The target is a phage protein.

Target sequence: MNLLKSTVTKVLGDPVRHTYKSDDGTENEYYLTPVESDCWGDISNTKVMTNTLEQAKAIKVGYEWES

Starting nanobody binder, numbered sequentially along its chain: QVQLVESGGGLVQPGGSLRLSCAASGFPISLHPMNWVRQPPGKGLEWVSGITSRGRHKTYADSVEGRFTIIRDNDKKMVYLQMTSLKTEDTAVYYCAKDIVIVFDDHGLHVIVDSEGQGTQVTVSS

In silico complex, binder last:
């Protein structure tokens, strides 16, 4: 998978909790935080995924991730 | 309401070409990255390609790079997937998606989509 680095330029809202079930039926959770991002000059509305709420609370302007 | 409508699938021989279309409505497409994902028979979703909101950057799964091209037309609210050199392993239902989430757990990689259409069937067979 060929991922591109993105940088948060604005946090647009609070993290939202989501769940999915893995192949064995185990329920897992993740958090999506709506942001404005910059990907090499391409400004967009997207969401940053984190595995925990604590990680989501660290998302602020300047946060970098590959997506 | 977000709506994504895929079309352009069909039956094609190996080595053939198809162009898939995705008509998008209900959201400001020019502000969002867009993606193609596919579901081969009896398998989970697989990410195929992504394109940034203004189309400046495109990404591809290793299995399709060099053969597929993602294209967007924000004025017409369209996303396309130009497929060439098709292989039998490209057989799948293809979906256009606005948001995707890729997670790893003990059972491997999972692709989760927030919104997608009904998909369009691509069958590559002799």
């Amino acid at each position: 998978m060929n991922l591109l680095k993105s940088t948060v330029t604005k946090v647009l809202g609070d993290p939202v909790r989501h769940t999915y079930k893995s192949d064995d039926g185990t329920e897992n959770e993740y958090y999506l935080t709506p942001v404005e991002s910059d990907c090499w000059g391409d400004i967009s509305n997207t969401k940053v995924m984190t595995n925990t709420l604590e990680q989501a609370k660290a998302i602020k302007v300047g946060y970098e991730w590959e997506s | 309401q977000v709506q994504l409508v895929e079309s352009g699938g069909g039956l094609v021989q190996p080595g053939g070409s198809l162009r898939l279309s995705c008509a998008a409505s209900g959201f400001p497409i020019s502000l969002h990255p867009m993606n193609w994902v596919r579901q081969p028979p009896g398998k989970g979703l697989e990410w195929v390609s992504g394109i940034t909101s203004r189309g400046r950057h495109k990404t591809y799964a290793d299995s399709v790079e060099g053969r597929f091209t993602i294209i967007r037309d924000n004025d017409k609210k369209m996303v396309y997937l130009q497929m060439t050199s098709l292989k039998t392993e490209d057989t799948a239902v293809y979906y256009c998606a606005k948001d995707i989430v890729i997670v790893f757990d003990d059972h491997g990689l999972h692709v989760i989509v927030d919104s997608e259409g009904q998909g369009t069937q691509v069958t590559v067979s002799s």

All structures and binding effects here are computed predictions that only experiments could confirm.

## Variant 1

The substitutions are p.Ser53Thr/p.Asp105Asn/p.Ile112Met. Binder Ser53 hydrogen-bonds to target Asp42 and the Ile43 backbone, Asp105 bonds to target Tyr20, and Ile112 rests against target Tyr20 and Tyr30. The variant shows much poorer predicted binding than the starting design, which remains the current lead. No reliable bound structure emerges, so the cause is unresolved.

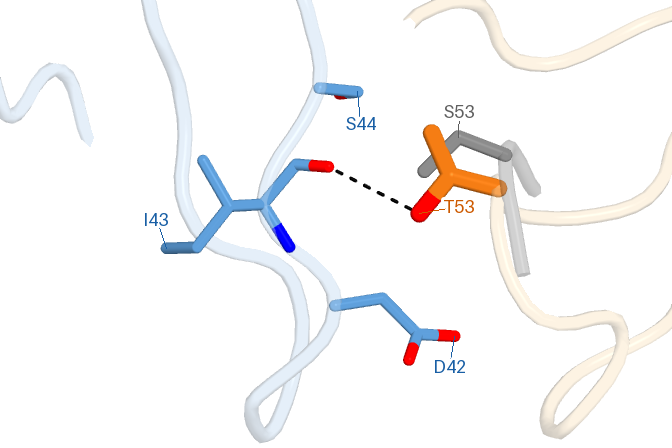
The p.Ser53Thr site, with the old side chain in gray, the new one in orange, and target Asp42, Ile43 and Ser44 in blue. Only one of the repeated predictions is pictured each time, with dashes for its possible hydrogen bonds; a bond that most other predictions lack is treated as absent in the text.

## Variant 2

Binder Pro33 lies against target Ser44, and Asp105 hydrogen-bonds to target Tyr20. Introducing p.Pro33Ala/p.Asp105Thr decreases predicted affinity, and the lead stands. The modelled placement is too uncertain to give contacts. Alanine may loosen the loop, or threonine may be a poorer partner for the tyrosine hydroxyl.

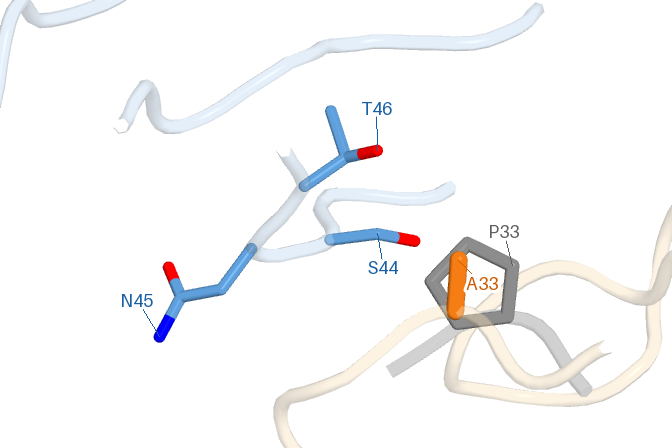
The p.Pro33Ala site with target Ser44, Asn45 and Thr46.

## Variant 3

Binder Leu31 pairs backbone to backbone with target Asn45, Val101 touches target Tyr30 and Leu32, and His110 leans on target Tyr20. Adding p.Leu31Asn/p.Val101Phe/p.His110Tyr is expected to make binding tighter, and this variant becomes the current lead.

Asn31 keeps the backbone bond. Phe101 spreads across target Leu32, Lys47 and Met49, while Tyr110 covers target Tyr20, Ser22 and Asp23 and bonds to the Asp23 backbone. Nearby, binder Asp99 trades its salt bridge with target Lys47 for a hydrogen bond to Thr46, and binder Asp105 and His107 gain bonds to target Ser22 and Asp24, respectively. The larger rings probably fill the interface better, though no substitution can be credited alone.

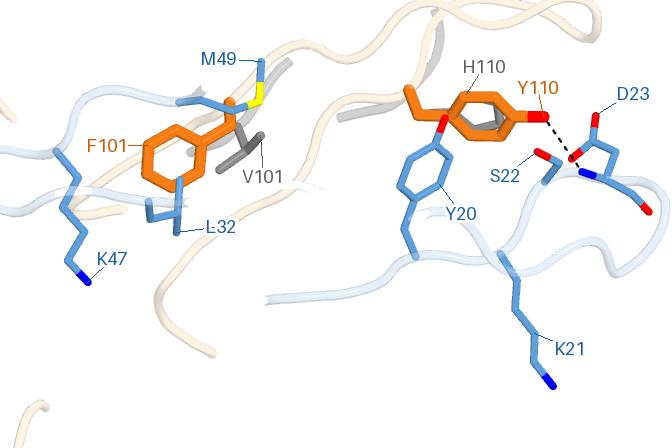
The p.Val101Phe/p.His110Tyr sites with target Tyr20, Ser22, Asp23, Leu32, Lys47 and Met49.

## Variant 4

In the current lead, Ser53 bonds to target Ser44 and the Ile43 backbone, while Arg56 bonds to the target Gly41 backbone and engages Asp42. If p.Ser53Arg/p.Arg56Leu is applied, binding is predicted to go down sharply, so neither is kept. The binder finds no dependable placement. Arginine may be too bulky at position 53, and a leucine side chain at 56 cannot donate hydrogen bonds.

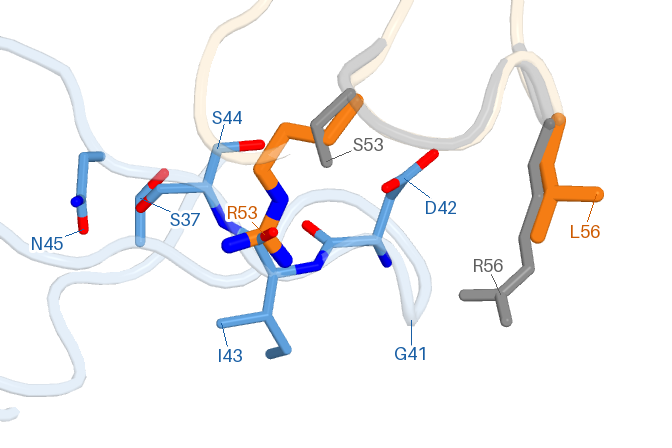
The p.Ser53Arg/p.Arg56Leu variant laid onto the earlier design's pose, with target Gly41, Asp42, Ile43 and Ser44.

## Variant 5

Binder Thr52 hydrogen-bonds to target Asp42, Asp105 bonds to target Tyr20 and Ser22, and Tyr110 covers target Tyr20, Ser22 and Asp23. With p.Thr52Leu/p.Asp105Asn/p.Tyr110Arg, the binder is predicted to hold the target less firmly, and the lead is unchanged.

Leu52 touches target Cys39 and Asp42 but has no hydroxyl to offer. Asn105 bonds to target Tyr20 and Asn28. Arg110 stays on target Tyr20 and bonds to the Lys21 backbone, leaving Ser22 and Asp23. The missing hydroxyl and reduced ring packing may both contribute.

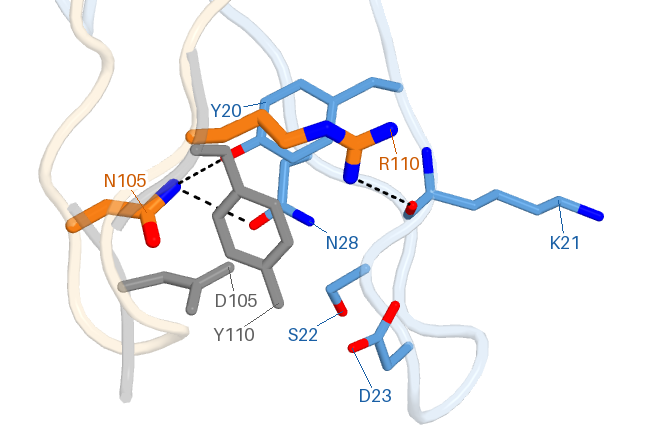
The p.Asp105Asn/p.Tyr110Arg sites with target Tyr20, Lys21, Ser22, Asp23 and Asn28.

## Variant 6

Binder His32 and Ser53 hydrogen-bond along the target strand from Ile43 to Asn45, and Phe101 covers target Leu32, Lys47 and Met49. The p.His32Ser/p.Ser53Asn/p.Phe101Val variant shows much poorer computed binding and is set aside. Its contacts cannot be assigned, but it may weaken both the strand contacts and the hydrophobic packing.

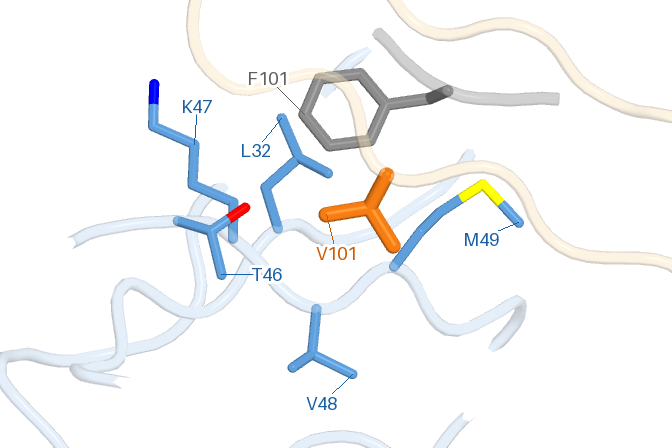
The p.Phe101Val site with target Leu32, Lys47 and Met49.

## Variant 7

Binder Thr52 sits against target Asp42 and hydrogen-bonds to it. Introducing p.Thr52His alone greatly decreases predicted affinity, so threonine stays.

His52 touches target Cys39 without bonding to Asp42, and the binder shifts. Binder His32 loses its bond to the target Asn45 backbone, Arg56 its packing against target Asp42, and Thr59 its contact with target Leu4. The site seems to favor a small hydroxyl side chain, which also fits the leucine in variant 5.

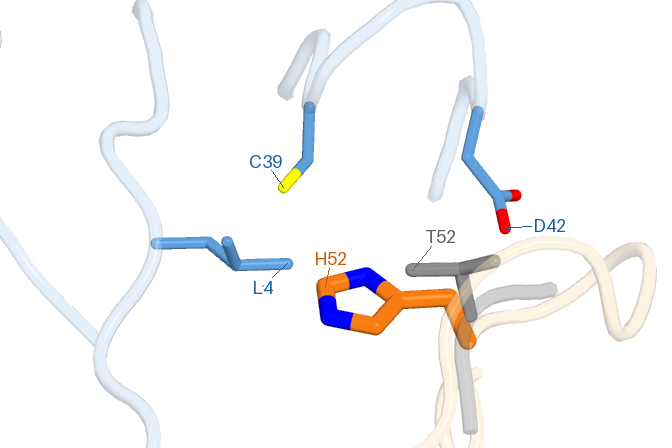
The p.Thr52His site with target Leu4, Cys39 and Asp42.

## Variant 8

Binder Ile112 rests against target Tyr20 and Tyr30. Adding p.Ile112Leu is expected to leave binding about the same, and the lead keeps isoleucine. Leucine meets the same rings, suggesting that they accept either branching pattern in a hydrophobic side chain of this size.

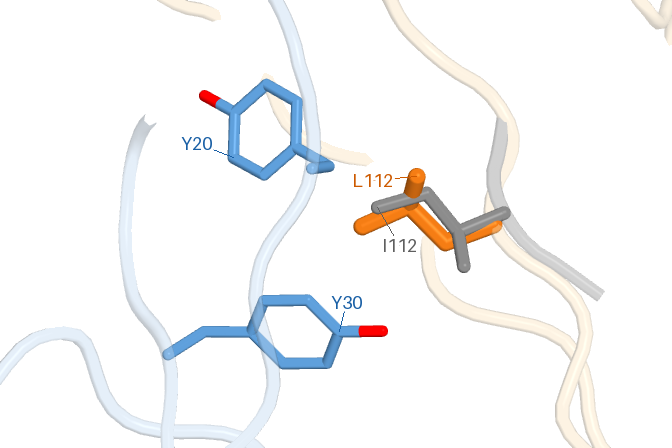
The p.Ile112Leu site with target Tyr20 and Tyr30.

## Variant 9

Binder His57 touches target Leu4 and Trp40 and bonds to the Trp40 backbone. Binder Asp105 bonds to target Tyr20 and Ser22, and Ile112 meets target Tyr20 and Tyr30. If p.His57Tyr/p.Asp105Ser/p.Ile112Val is applied, modelled binding drops steeply, and the lead stands. No trustworthy complex is available to explain this. Tyrosine may miss histidine's backbone bond, while serine and valine may fall short of their partners.

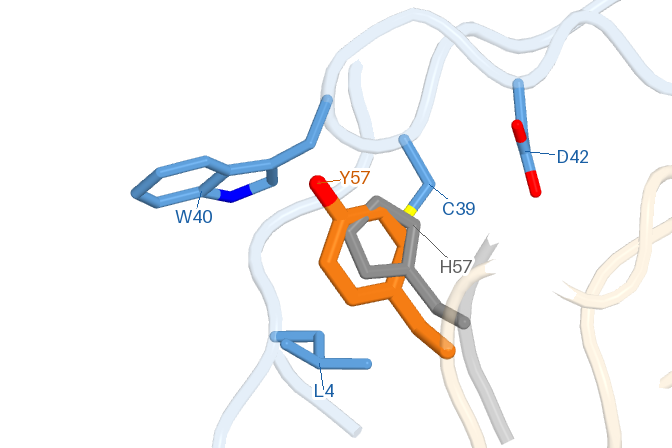
The p.His57Tyr site with target Leu4, Cys39, Trp40 and Asp42.

## Variant 10

Binder Phe101 covers target Leu32, Lys47 and Met49, whereas binder Val113 makes no lasting contact with the target. With p.Phe101Val/p.Val113Pro, the binder is predicted to hold on far less firmly, and the pair is dropped. The bound arrangement is uncertain. Either the lost ring or proline's backbone constraint could be responsible.

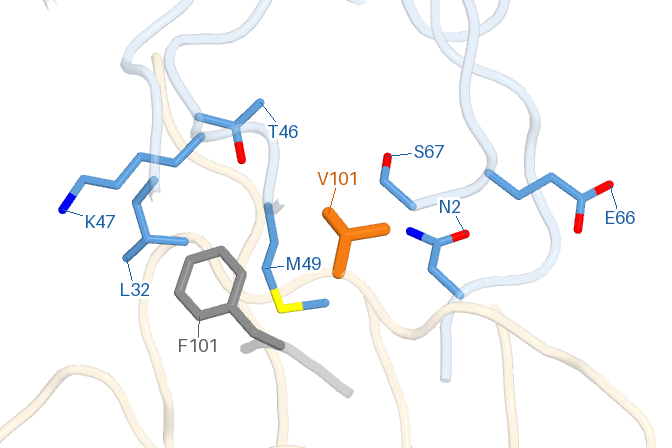
The p.Phe101Val site, with the variant laid onto the earlier design's pose near target Leu32, Lys47 and Met49.

## Variant 11

Binder Pro33 lies against target Ser44, and Ile102 only grazes target Met1 and Met49. The p.Pro33Asp/p.Ile102Phe variant shows better predicted binding and becomes the current lead.

Asp33 hydrogen-bonds to target Ser44, and Phe102 settles against target Met1. Binder Glu65 gains a bond to target Asn2, and binder Lys98 no longer sits close to the like charge of target Lys47. A carboxylate suits a serine hydroxyl and an aromatic ring suits methionine, so either substitution may help.

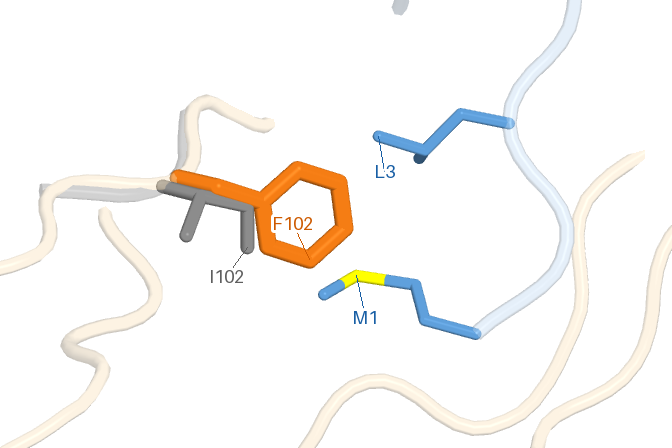
The p.Ile102Phe site with target Met1 and Leu3.

## Variant 12

Binder His32 touches target Asn45 and bonds to its backbone, while Ser53 bonds to target Ser44 and the Ile43 backbone. Introducing p.His32Tyr/p.Ser53Asn greatly decreases computed affinity, and neither is kept.

Tyr32 loses the bond to target Asn45. Asn53 keeps the bond to target Ile43 but only touches Ser44, which also loses its bond from binder Asp33. Binder Thr52 no longer packs against target Cys39 and Asp42. Larger side chains probably disrupt a closely fitted polar network.

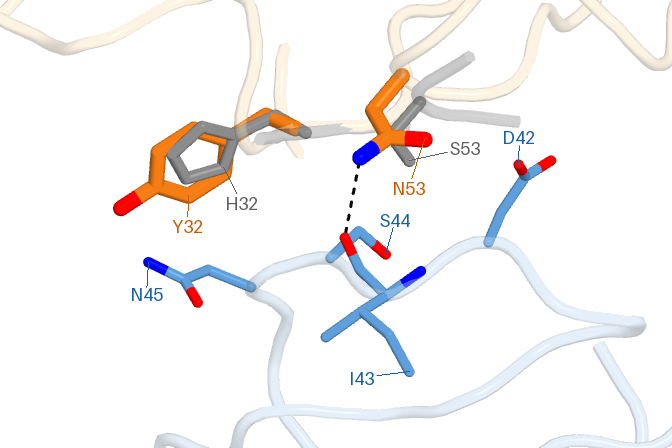
The p.His32Tyr/p.Ser53Asn sites with target Asp42, Ile43, Ser44 and Asn45.

## Variant 13

Binder Asn31 pairs with the target Asn45 backbone, Thr59 touches target Asn2 and Leu4, and Asp99 bonds to target Thr46. Adding p.Asn31Thr/p.Thr59Leu/p.Asp99Thr is expected to make binding much weaker, so the lead stands.

Thr31 and Leu59 preserve the old contacts, but Thr99 merely brushes target Thr46 and Lys47. Binder Glu65 also loses its bond to target Asn2, and Thr52 its contact with target Cys39. The missing aspartate bond is a plausible cause, though it is not isolated.

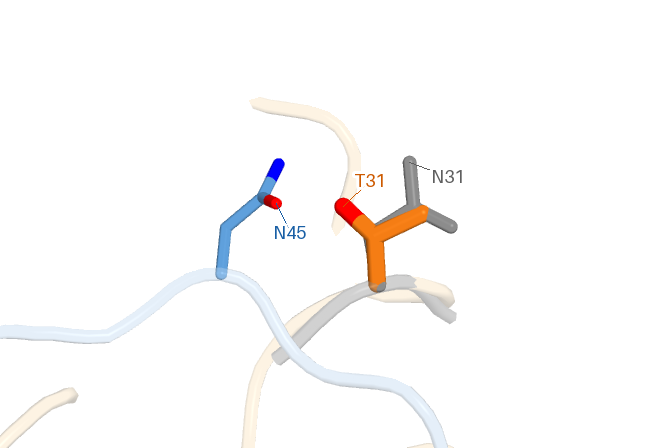
The p.Asn31Thr site with target Asn45.

## Variant 14

Binder Thr59 touches target Asn2 and Leu4, and Phe101 spans target Leu32, Lys47 and Met49. If p.Thr59Pro/p.Phe101Leu is applied, predicted binding falls sharply, and the pair is discarded. The model settles on no clear complex. Proline may distort the binder strand, and leucine may cover less of the target.

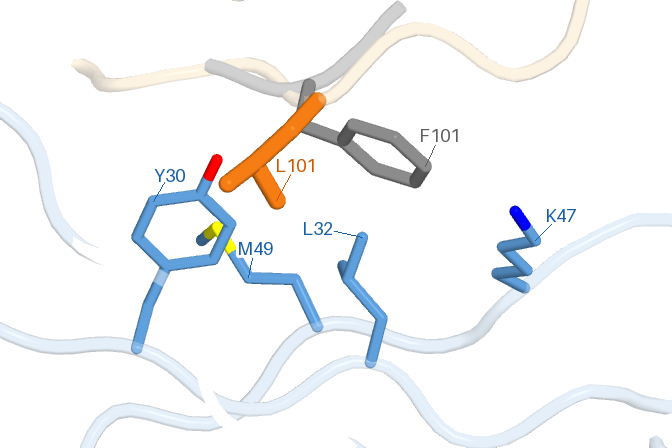
The p.Phe101Leu site, with the variant laid onto the earlier design's pose near target Tyr30, Leu32, Lys47 and Met49.

## Variant 15

Only binder Phe101, which spans target Leu32, Lys47 and Met49, changes here. With p.Phe101Leu, the modelled binder holds the target far less firmly, so phenylalanine stays.

Leu101 touches target Tyr30 and Met49 but leaves Leu32 and Lys47. Binder Asp99 loses its bond to target Thr46, Val103 its contact with target Met49, and Glu65 its bond to target Asn2. Binder Lys98 again approaches target Lys47. Hydrophobicity alone seems insufficient, and the flat ring may also help position its neighbors.

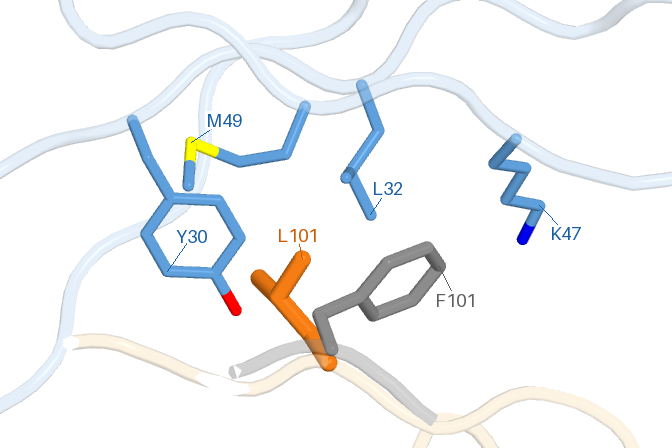
The p.Phe101Leu site with target Tyr30, Leu32, Lys47 and Met49.

## Variant 16

Binder Val113 has no persistent target contact and lies between the contacting binder residues Ile112 and Asp114. The p.Val113Pro variant shows better predicted binding and becomes the current lead.

Pro113 makes no lasting contact either, but binder Tyr110 gains a hydrogen bond to target Ser22. Proline may act indirectly by steadying the long binding loop. This points to p.Phe101Val as the likelier problem in variant 10, although the background differs.

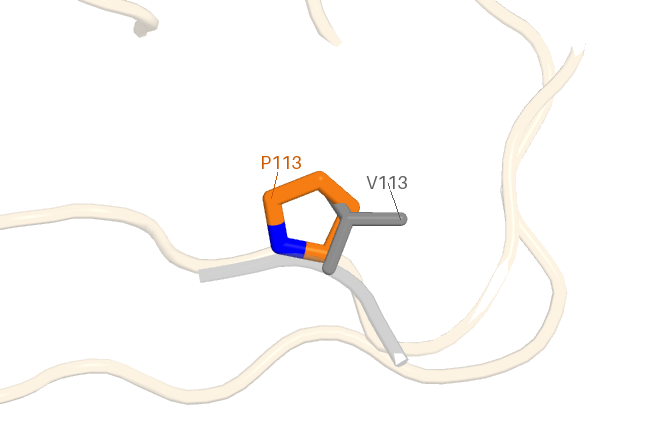
The p.Val113Pro site, with no target residue near enough to be drawn.

## Variant 17

Binder Lys58 has no stable target contact, Phe101 covers target Leu32, Lys47 and Met49, and Asp105 now bonds to target Tyr20, Ser22 and Asn28. Introducing p.Lys58Thr/p.Phe101Val/p.Asp105Thr greatly decreases predicted affinity, and the lead stands. New contacts cannot be read reliably. Losing the ring may be enough, and losing the carboxylate could add to the cost.

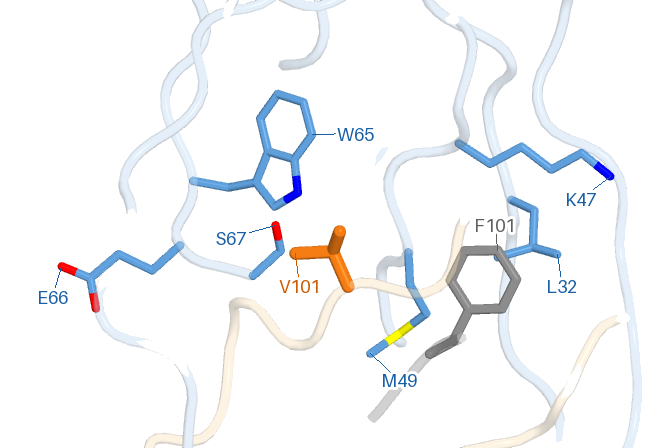
The p.Phe101Val site, with the variant laid onto the earlier design's pose near target Leu32, Lys47 and Met49.

## Variant 18

Binder His57 touches target Leu4 and Trp40 and bonds to the latter's backbone, Phe102 meets target Met1, and Asp105 bonds to target Tyr20, Ser22 and Asn28. Adding p.His57Tyr/p.Phe102Ile/p.Asp105Val is expected to make binding much weaker, and none is kept.

Tyr57 retains the packing without the bond, Ile102 only skims target Met49, and Val105 just rests against target Asn28. Bonds from binder Gly55 to target Asp42 and from binder Tyr110 to target Ser22 also disappear. These losses probably act together.

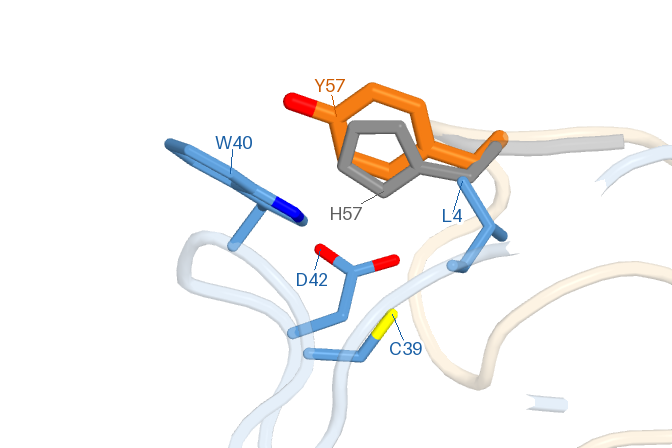
The p.His57Tyr site with target Leu4, Cys39, Trp40 and Asp42.

## Variant 19

Binder Phe101 lies across target Leu32, Lys47 and Met49. If p.Phe101Ile is applied, computed binding goes down steeply, and the lead is unchanged.

Ile101 touches target Tyr30, Leu32 and Met49 but misses Lys47. Binder Val103 leaves target Met49, and binder Gly55 loses its backbone bond to target Asp42. Like leucine and valine, isoleucine apparently cannot match the ring's reach to the lysine.

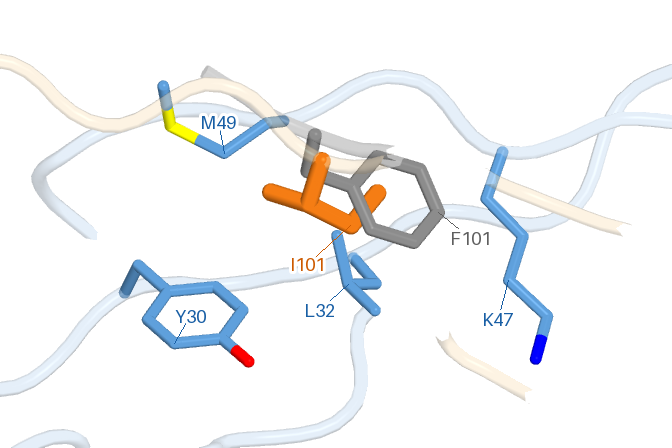
The p.Phe101Ile site with target Tyr30, Leu32, Lys47 and Met49.

## Final design

The best design is variant 16, which carries p.Leu31Asn/p.Pro33Asp/p.Val101Phe/p.Ile102Phe/p.His110Tyr/p.Val113Pro. It is predicted to bind far better than the starting nanobody, with a confidently modelled interface.

Final sequence: QVQLVESGGGLVQPGGSLRLSCAASGFPISNHDMNWVRQPPGKGLEWVSGITSRGRHKTYADSVEGRFTIIRDNDKKMVYLQMTSLKTEDTAVYYCAKDIFFVFDDHGLYVIPDSEGQGTQVTVSS

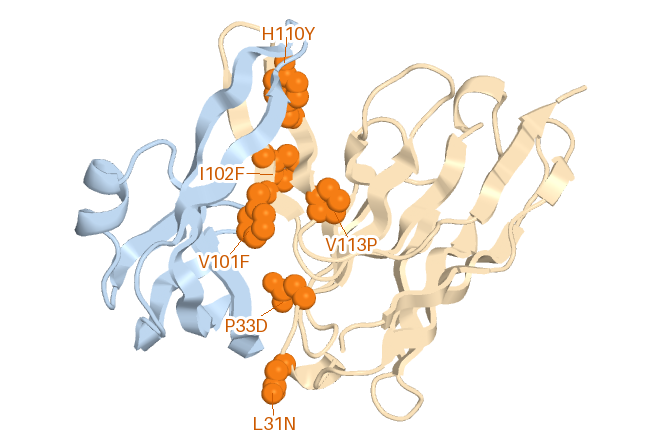
The whole final complex, with the target in pale blue, the binder in pale orange, and side chains that differ from the start as orange spheres.

## What this target wants

The predictions most clearly favor phenylalanine at binder position 101, across target Leu32, Lys47 and Met49. Every aliphatic replacement fares far worse, including leucine and isoleucine tested alone. In the same loop, proline at 113 helps without lasting target contact, and position 112 accepts isoleucine or leucine against target Tyr20 and Tyr30. Binder Phe102 on target Met1 and binder Tyr110 on target Tyr20, Ser22 and Asp23 also appear useful, though neither is tested alone.

Along the target stretch from Cys39 to Asn45, the predictions favor closely fitted polar side chains: small hydroxyl residues at binder positions 52 and 53, histidines at 32 and 57, and aspartate at 33. Target Asp42 is held by binder Thr52 and the backbone of positions 54 to 56, with a salt bridge from Arg56. Elsewhere, binder Asp99 bonds to target Thr46, and binder Asp105 to target Tyr20, Ser22 and Asn28.

The predictions argue against removing the ring at binder position 101, adding bulk at 52 or 53, exchanging His32 or His57 for tyrosine, and giving up the aspartates at 99 and 105. Only the cautions at 52 and 101 rest on single substitutions, and the others are inferred from combinations.